The binder covers a largely polar surface of a DUF7448 domain-containing protein, made up mostly of the target's N-terminal segment and two loops, one in the first half of the chain and one near its end. The binder is a helical miniprotein of 76 residues that meets this surface mainly with its second and third helices. All structures and binding outcomes here are computed predictions, and none comes from an experiment.

Target sequence: MYKHASISDLLGKTIKQITGLEAGSDSVDFECEDGSLFRMYHQQDCCESVSINDIEGDTSDLVGQPLVVAEDVSSEDFPAPPGYYVESYTWTFYRLATAKGFVVIRWLGESNGYYSESVDFSRIN

Starting binder sequence: EPGEPLTPRQEGLVAIFAALLAAYKAENGQYPSENEALDRFYDFLEANGIDQDDEEEYAVVLLAVKRVWRAAKRAQ

In silico complex, binder last:
């Protein structure tokens, strides 16, 4: 069961396990100690590419303590990745933190301008 | 291309999204970001008791409203 969620729905929740949080991934599951399960992913249409470009911070810092920061921002104004041409792109940054540390997840969506380059976030249980 | 025609209910949900998007543009002079448009749409559905529990409909509508947003942005 998928239901639209905001990244801020994670605020105050303690994550028990994170699956798929690595560069190159297009789907990440956050299992919280309260039993809620959230997915950060891209609902694929046709001809776009949306995946995690890079991660800053120690992702193990997100587990075992309540999240005190959970926010996102997206922009088409940030510089394109170096080294190749892309017709359309969107960066989406997630900023997550506990008392243990701060993690930034940087998604890059690329398309010909006709397809969504956004990142989806849903409660899946 | 998604390939499948929308059901009347799905068309109604997309029409709600389009109306919210147009209202935002009228009030602010520009369209919201895609994420803000989606947040406003789903908040509206929840506030009006419009059910989102059907997983297949959720996926179809999500793609359809994203296409509406993308078309509006391209026309801007």

Each mutant carries one edit to the binder and is compared with the baseline, the best design so far, which at first is the starting sequence.

What does K73L do in helix 3? The lysine forms a salt bridge with the target's E76. Predicted binding is far weaker with leucine, and the model cannot place the mutant reliably. Exchanging a charge for a hydrophobic group beside an acidic residue is a plausible cause.

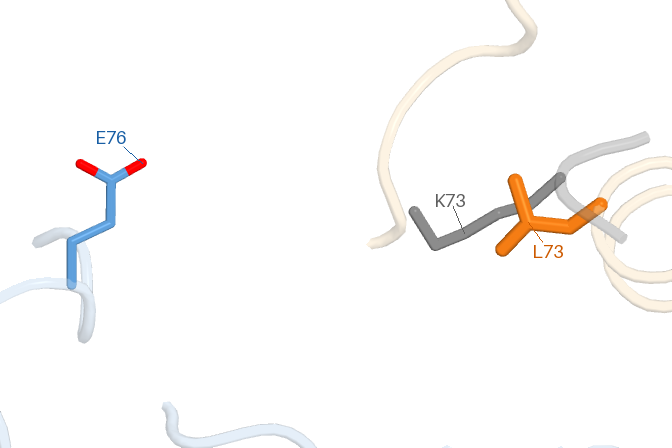
K73L near the target's E76, with the old side chain in gray, the new one in orange and target residues in blue. Only one of the repeated predictions is pictured each time, with dashes for its possible hydrogen bonds; some don't hold up in repeat predictions, and the text doesn't count them.

How does R67Y fare on the same helix? This arginine pairs with the target's D45. The mutant is much less likely to bind, by the model, and has no trustworthy bound arrangement. Tyrosine cannot form a salt bridge, and its rigid ring may fit poorly here.

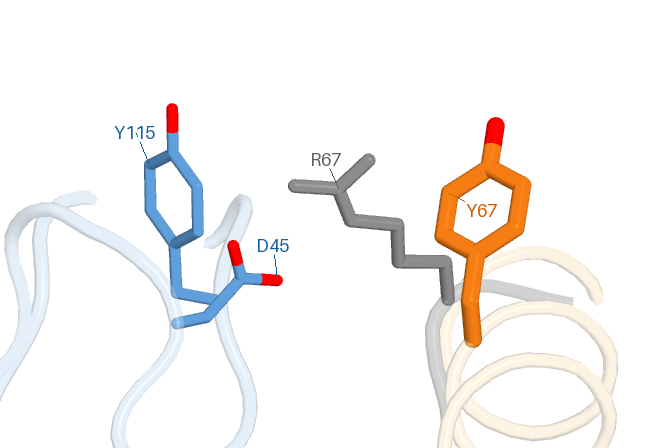
R67Y, overlaid on the baseline's pose, with the target's D45 and Y115.

What follows from E34D in helix 2? The glutamate hydrogen-bonds to the target's S116 and S118 and rests against the latter. The edit is predicted to be very damaging, leaving the binder's position uncertain. Aspartate keeps the charge but is one carbon shorter, so it probably cannot reach the serines as well.

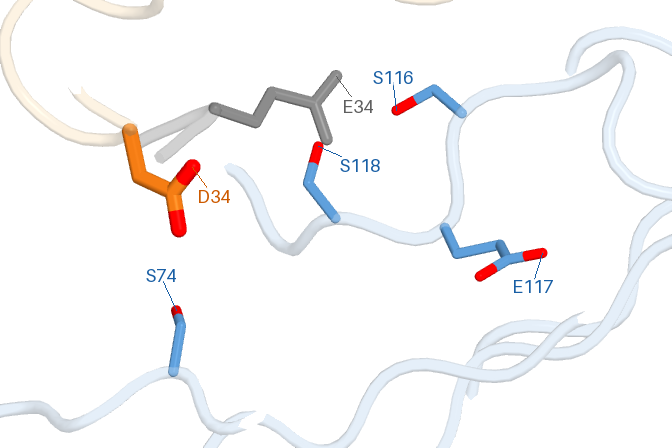
E34D with the target's S74, S116, E117 and S118.

What happens when Y58F removes a hydroxyl from helix 3? The tyrosine lies against the target's Y2, K3 and H4, and hydrogen-bonds to the H4 backbone and to S122. The mutant is predicted to bind more weakly. Phenylalanine holds no consistent contact with the target, which suggests that the hydroxyl's bonds keep the ring seated.

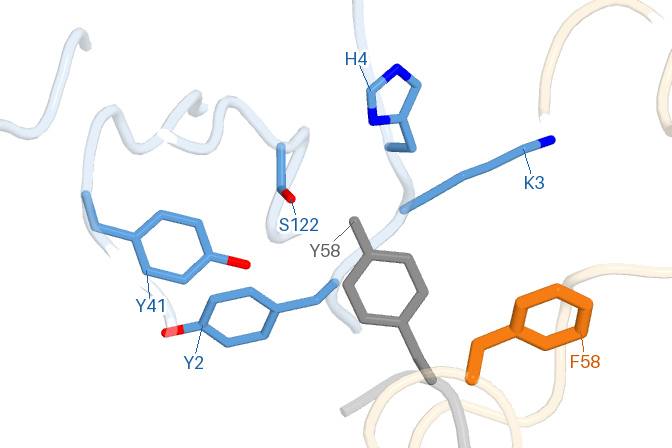
Y58F with the target's Y2, K3, H4, Y41 and S122.

How does R70K, an exchange of positive residues in helix 3, compare? The arginine touches the target's G113 and Y114, hydrogen-bonds to the Y115 backbone and forms a salt bridge with E117. This mutant is superior by the score and becomes the baseline. Lysine lies against the target's Y114 and Y115, while the binder's R74 gains contact with G113. A slimmer side chain may settle more easily along this loop. The contacts explain little more, since the salt bridges from binder positions 70 and 73 both disappear.

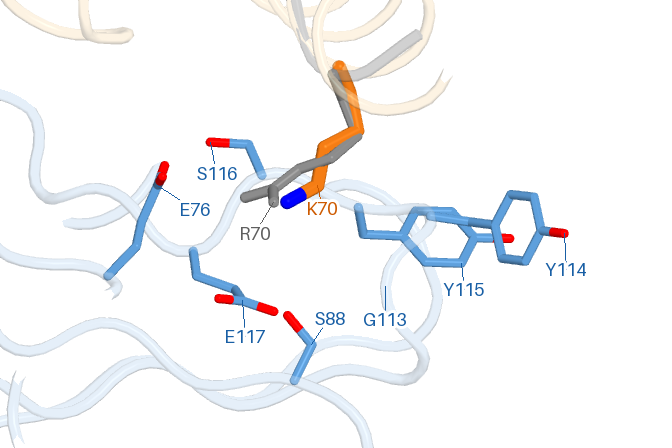
R70K beside the target's loop from G113 to E117.

What is the effect of K66Y, one helical turn away? The lysine contacts the target's S116, hydrogen-bonds to S118 and pairs with D120. Predicted binding is much weaker, and no dependable pose emerges. This polar site probably needs a flexible chain with a positive tip, and tyrosine offers neither.

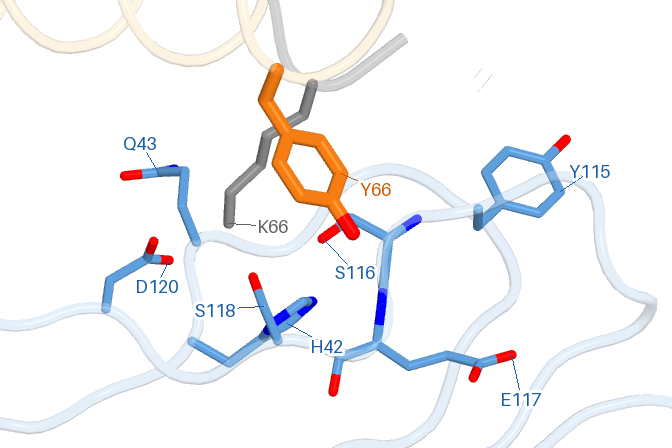
K66Y, overlaid on the baseline's pose, with target residues including S116, S118 and D120.

What does R74M do near the end of helix 3? The arginine touches the target's G113 and Y114 and hydrogen-bonds to both. The edit is predicted to be tolerated, with too little change to replace the baseline. Methionine rests against the target's S88 and G113, and contacts shift elsewhere, including loss of the bond from the binder's E34 to S118. New packing may roughly offset the lost bonds.

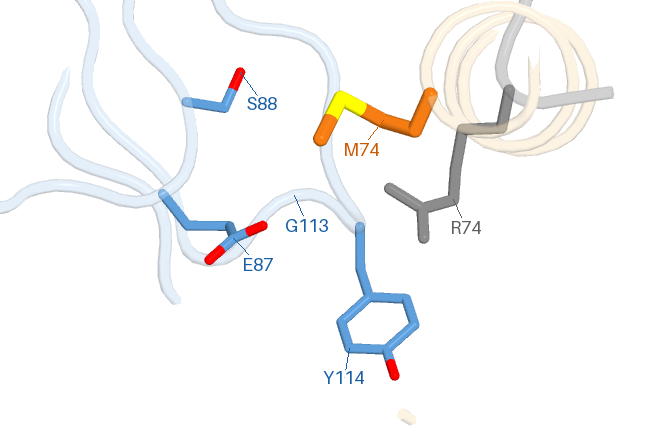
R74M with the target's E87, S88, G113 and Y114.

How does E34D behave now that the baseline carries K70? The glutamate still hydrogen-bonds to the target's S116 and S118. The mutant is far inferior by the score and again cannot be placed with confidence. Side-chain reach appears to matter in both backgrounds.

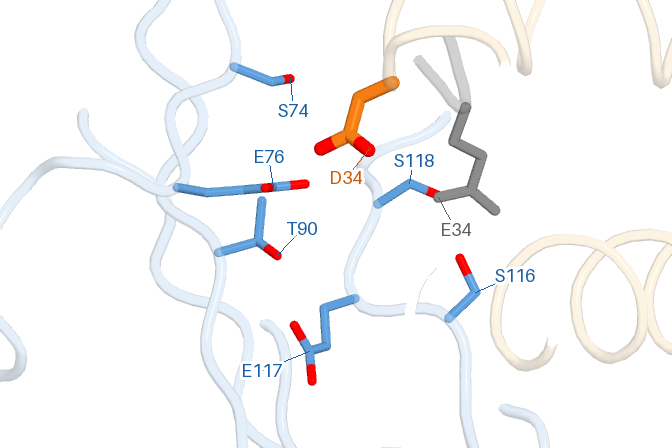
E34D with target residues including T90, S116, E117 and S118.

What comes of the same shortening in helix 3, with E55D? This glutamate leans on the target's Y2. The mutant is predicted to bind more tightly, and the edit is carried forward. Aspartate touches both M1 and Y2 of the target and hydrogen-bonds to the Y2 backbone. Here the shorter chain seems to put the carboxylate at a suitable distance from the main chain.

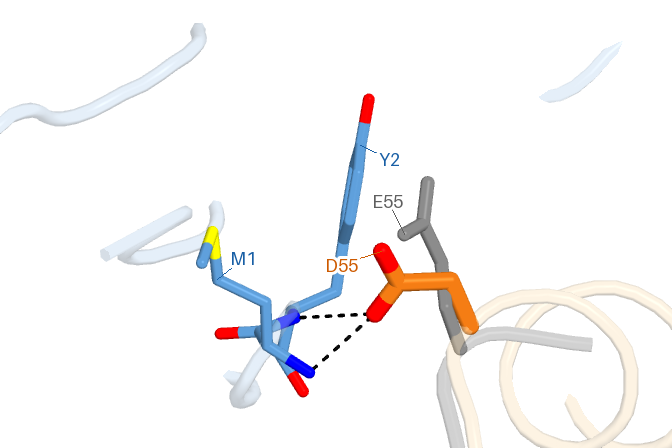
E55D with the target's M1 and Y2.

What happens when E46Q neutralizes a charge in helix 2? In the current baseline, this glutamate forms a salt bridge with the target's K3. Predicted binding is about the same, so E46 stays. Glutamine only grazes K3, suggesting that the bridge contributes little, as is common for charge pairs open to water.

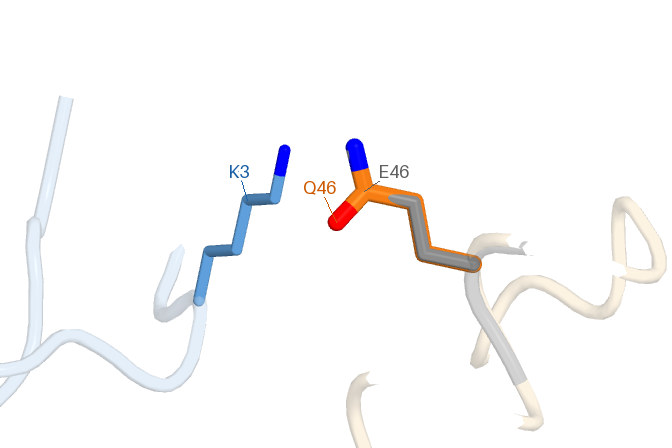
E46Q with the target's K3.

How does Y58Q, a polar replacement without a ring, fare in helix 3? The tyrosine still spans the target's Y2, K3 and H4, bonding to the H4 backbone and S122. The edit is predicted to be damaging. Glutamine touches only Y2, and the binder's D55 loses its packing against that residue. Taken with Y58F, this suggests that the site needs ring and hydroxyl together.

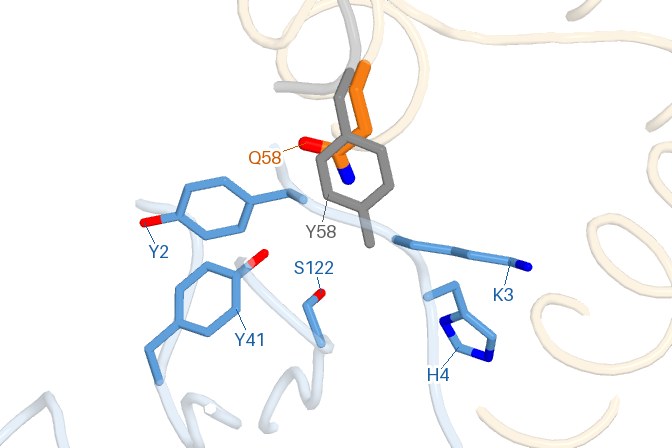
Y58Q with the target's Y2, K3, H4, Y41 and S122.

What does L63R do in the middle of helix 3? The leucine sits against the target's Q43, Q44 and D45. The mutant is more likely to bind, by the model, and takes over as the baseline. Arginine contacts Q43 and D45, and the binder's K70 now also reaches the target's G113. A positive, polar tip probably suits this loop of amides and an acid better than leucine does, although it forms no salt bridge in the model.

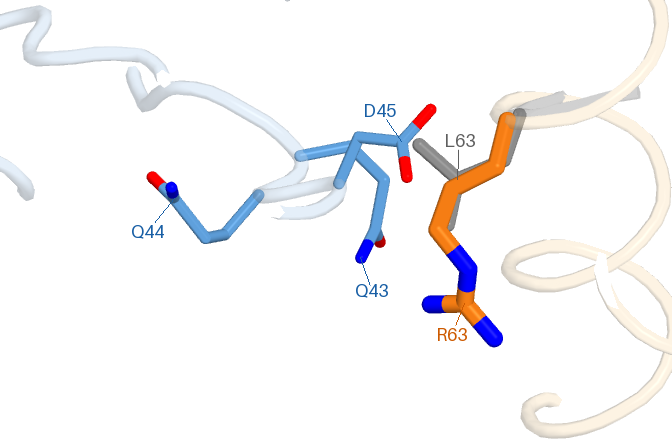
L63R with the target's Q43, Q44 and D45.

What is the result of E1P in the binder's N-terminal loop? The glutamate touches the target's C46 and hydrogen-bonds to Y115. The two designs are about level by the score, and the baseline stands. Proline lies against the target's C46 and C47, while the binder's R63 loses contact with D45. Nonpolar contact may make up for the hydrogen bond, or this chain end may simply matter little.

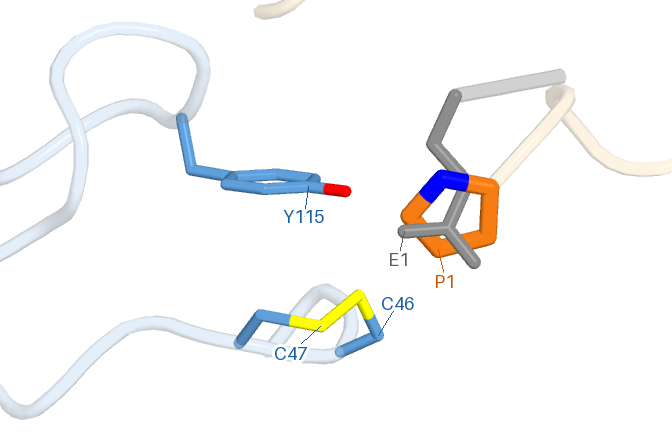
E1P with the target's C46, C47 and Y115.

How does R63M, which is long but uncharged, compare in helix 3? The arginine contacts the target's Q43 and D45. Predicted binding is weaker with methionine, which keeps only the D45 contact. Both hydrophobic residues seen here rank below arginine, supporting the idea that polarity or charge helps at this loop.

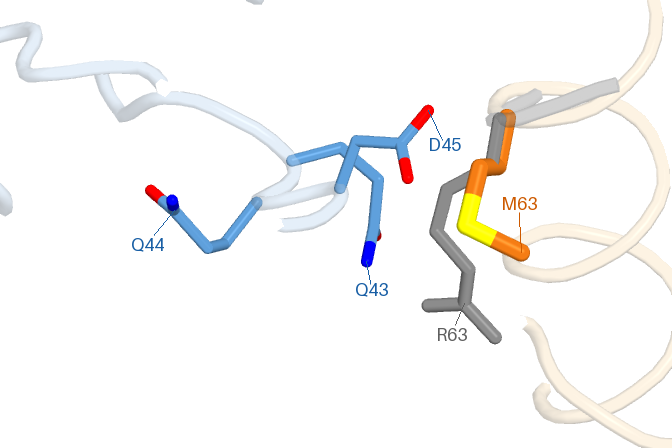
R63M with the target's Q43, Q44 and D45.

What does Y58F do with D55, R63 and K70 present in the binder? The tyrosine retains its contacts with the target's Y2, K3, H4 and S122. This time the mutant is predicted to bind far more weakly. Phenylalanine again finds no stable contact, the binder's D55 lets go of the target's Y2, and the binder's N35 loses a hydrogen bond to the target's D72. The hydroxyl may therefore help to align the interface well beyond its own site.

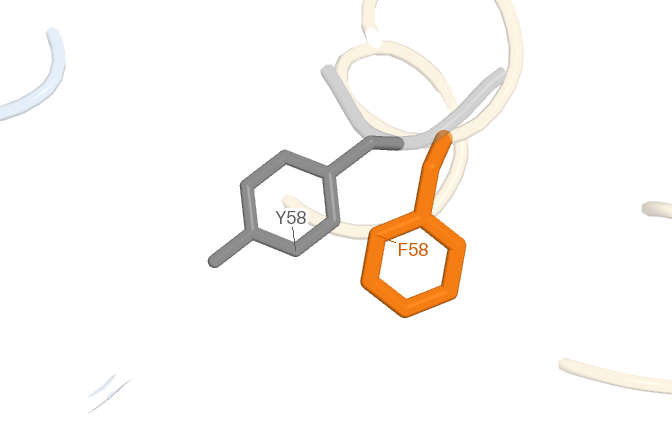
Y58F, with the baseline binder overlaid on the mutant's pose and no target residue near enough to be drawn.

What follows from K70M in helix 3? The lysine lies along the target's G113, Y114 and Y115. Predicted binding hardly changes, and lysine is retained. Methionine touches Y114, Y115 and S116, while the binder's R74 loses its hydrogen bonds to G113 and Y114. With methionine matching lysine and lysine ahead of arginine, shape seems to count for more than charge here.

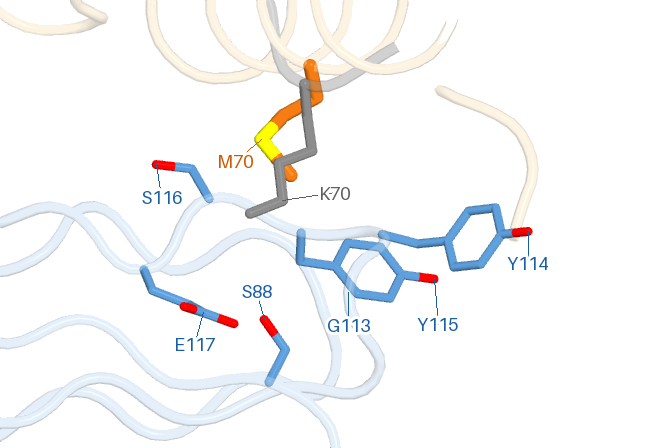
K70M with the target's S88 and its loop from G113 to E117.

What happens when E34R reverses a charge in helix 2? The glutamate hydrogen-bonds to the target's S116 and S118. By the model, the mutant is much less likely to bind, and its placement is unresolved. Arginine is longer and donates hydrogen bonds where glutamate accepts them. Together with E34D, this points to a need for an acceptor at just glutamate's reach.

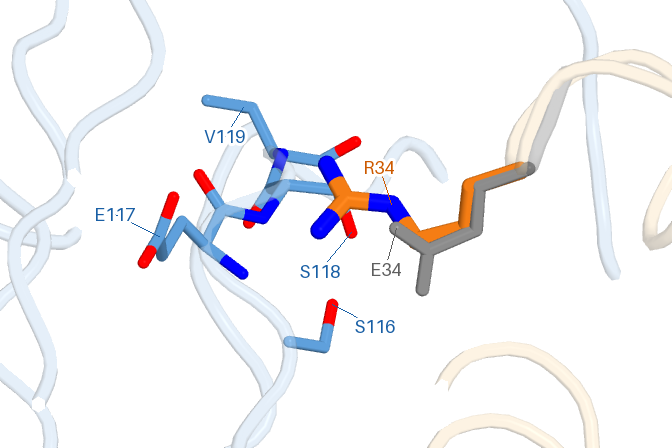
E34R, overlaid on the baseline's pose, with the target's S116, E117, S118 and V119.

The best design in the series carries E55D, L63R and R70K. It is far superior to the start by the score, and its interface is predicted with confidence.

Final binder sequence: EPGEPLTPRQEGLVAIFAALLAAYKAENGQYPSENEALDRFYDFLEANGIDQDDDEEYAVVLRAVKRVWKAAKRAQ

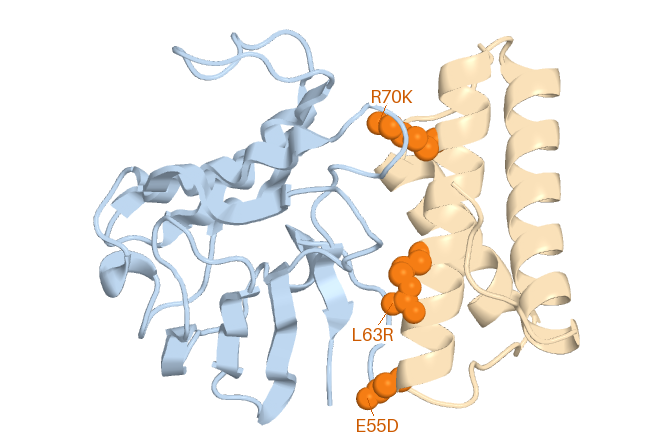
The whole final complex, with the target in pale blue, the binder in pale orange and the side chains that differ from the start as orange spheres.

Against this target, the predictions favor polar side chains of well-matched length. At the target's N-terminus, they favor tyrosine at binder position 58, bonding to the target's H4 and S122, and a short aspartate at 55, bonding to the Y2 backbone. Facing the target's Q43 and D45, they favor arginines at 63 and 67. The target's S116, S118 and D120 are best served by glutamate at 34 and lysine at 66, while its Y114 and Y115 suit a slim lysine or methionine at 70. Lysine is also preferred to leucine at 73, although its salt bridge does not persist.

Binder positions 1, 46 and 74 tolerate the replacements tried. The edits to avoid, by the model, are shortening or reversing the charge of the acid at 34, removing the hydroxyl or ring at 58, and putting hydrophobic or aromatic residues in place of the positive ones at 63, 66, 67 and 73.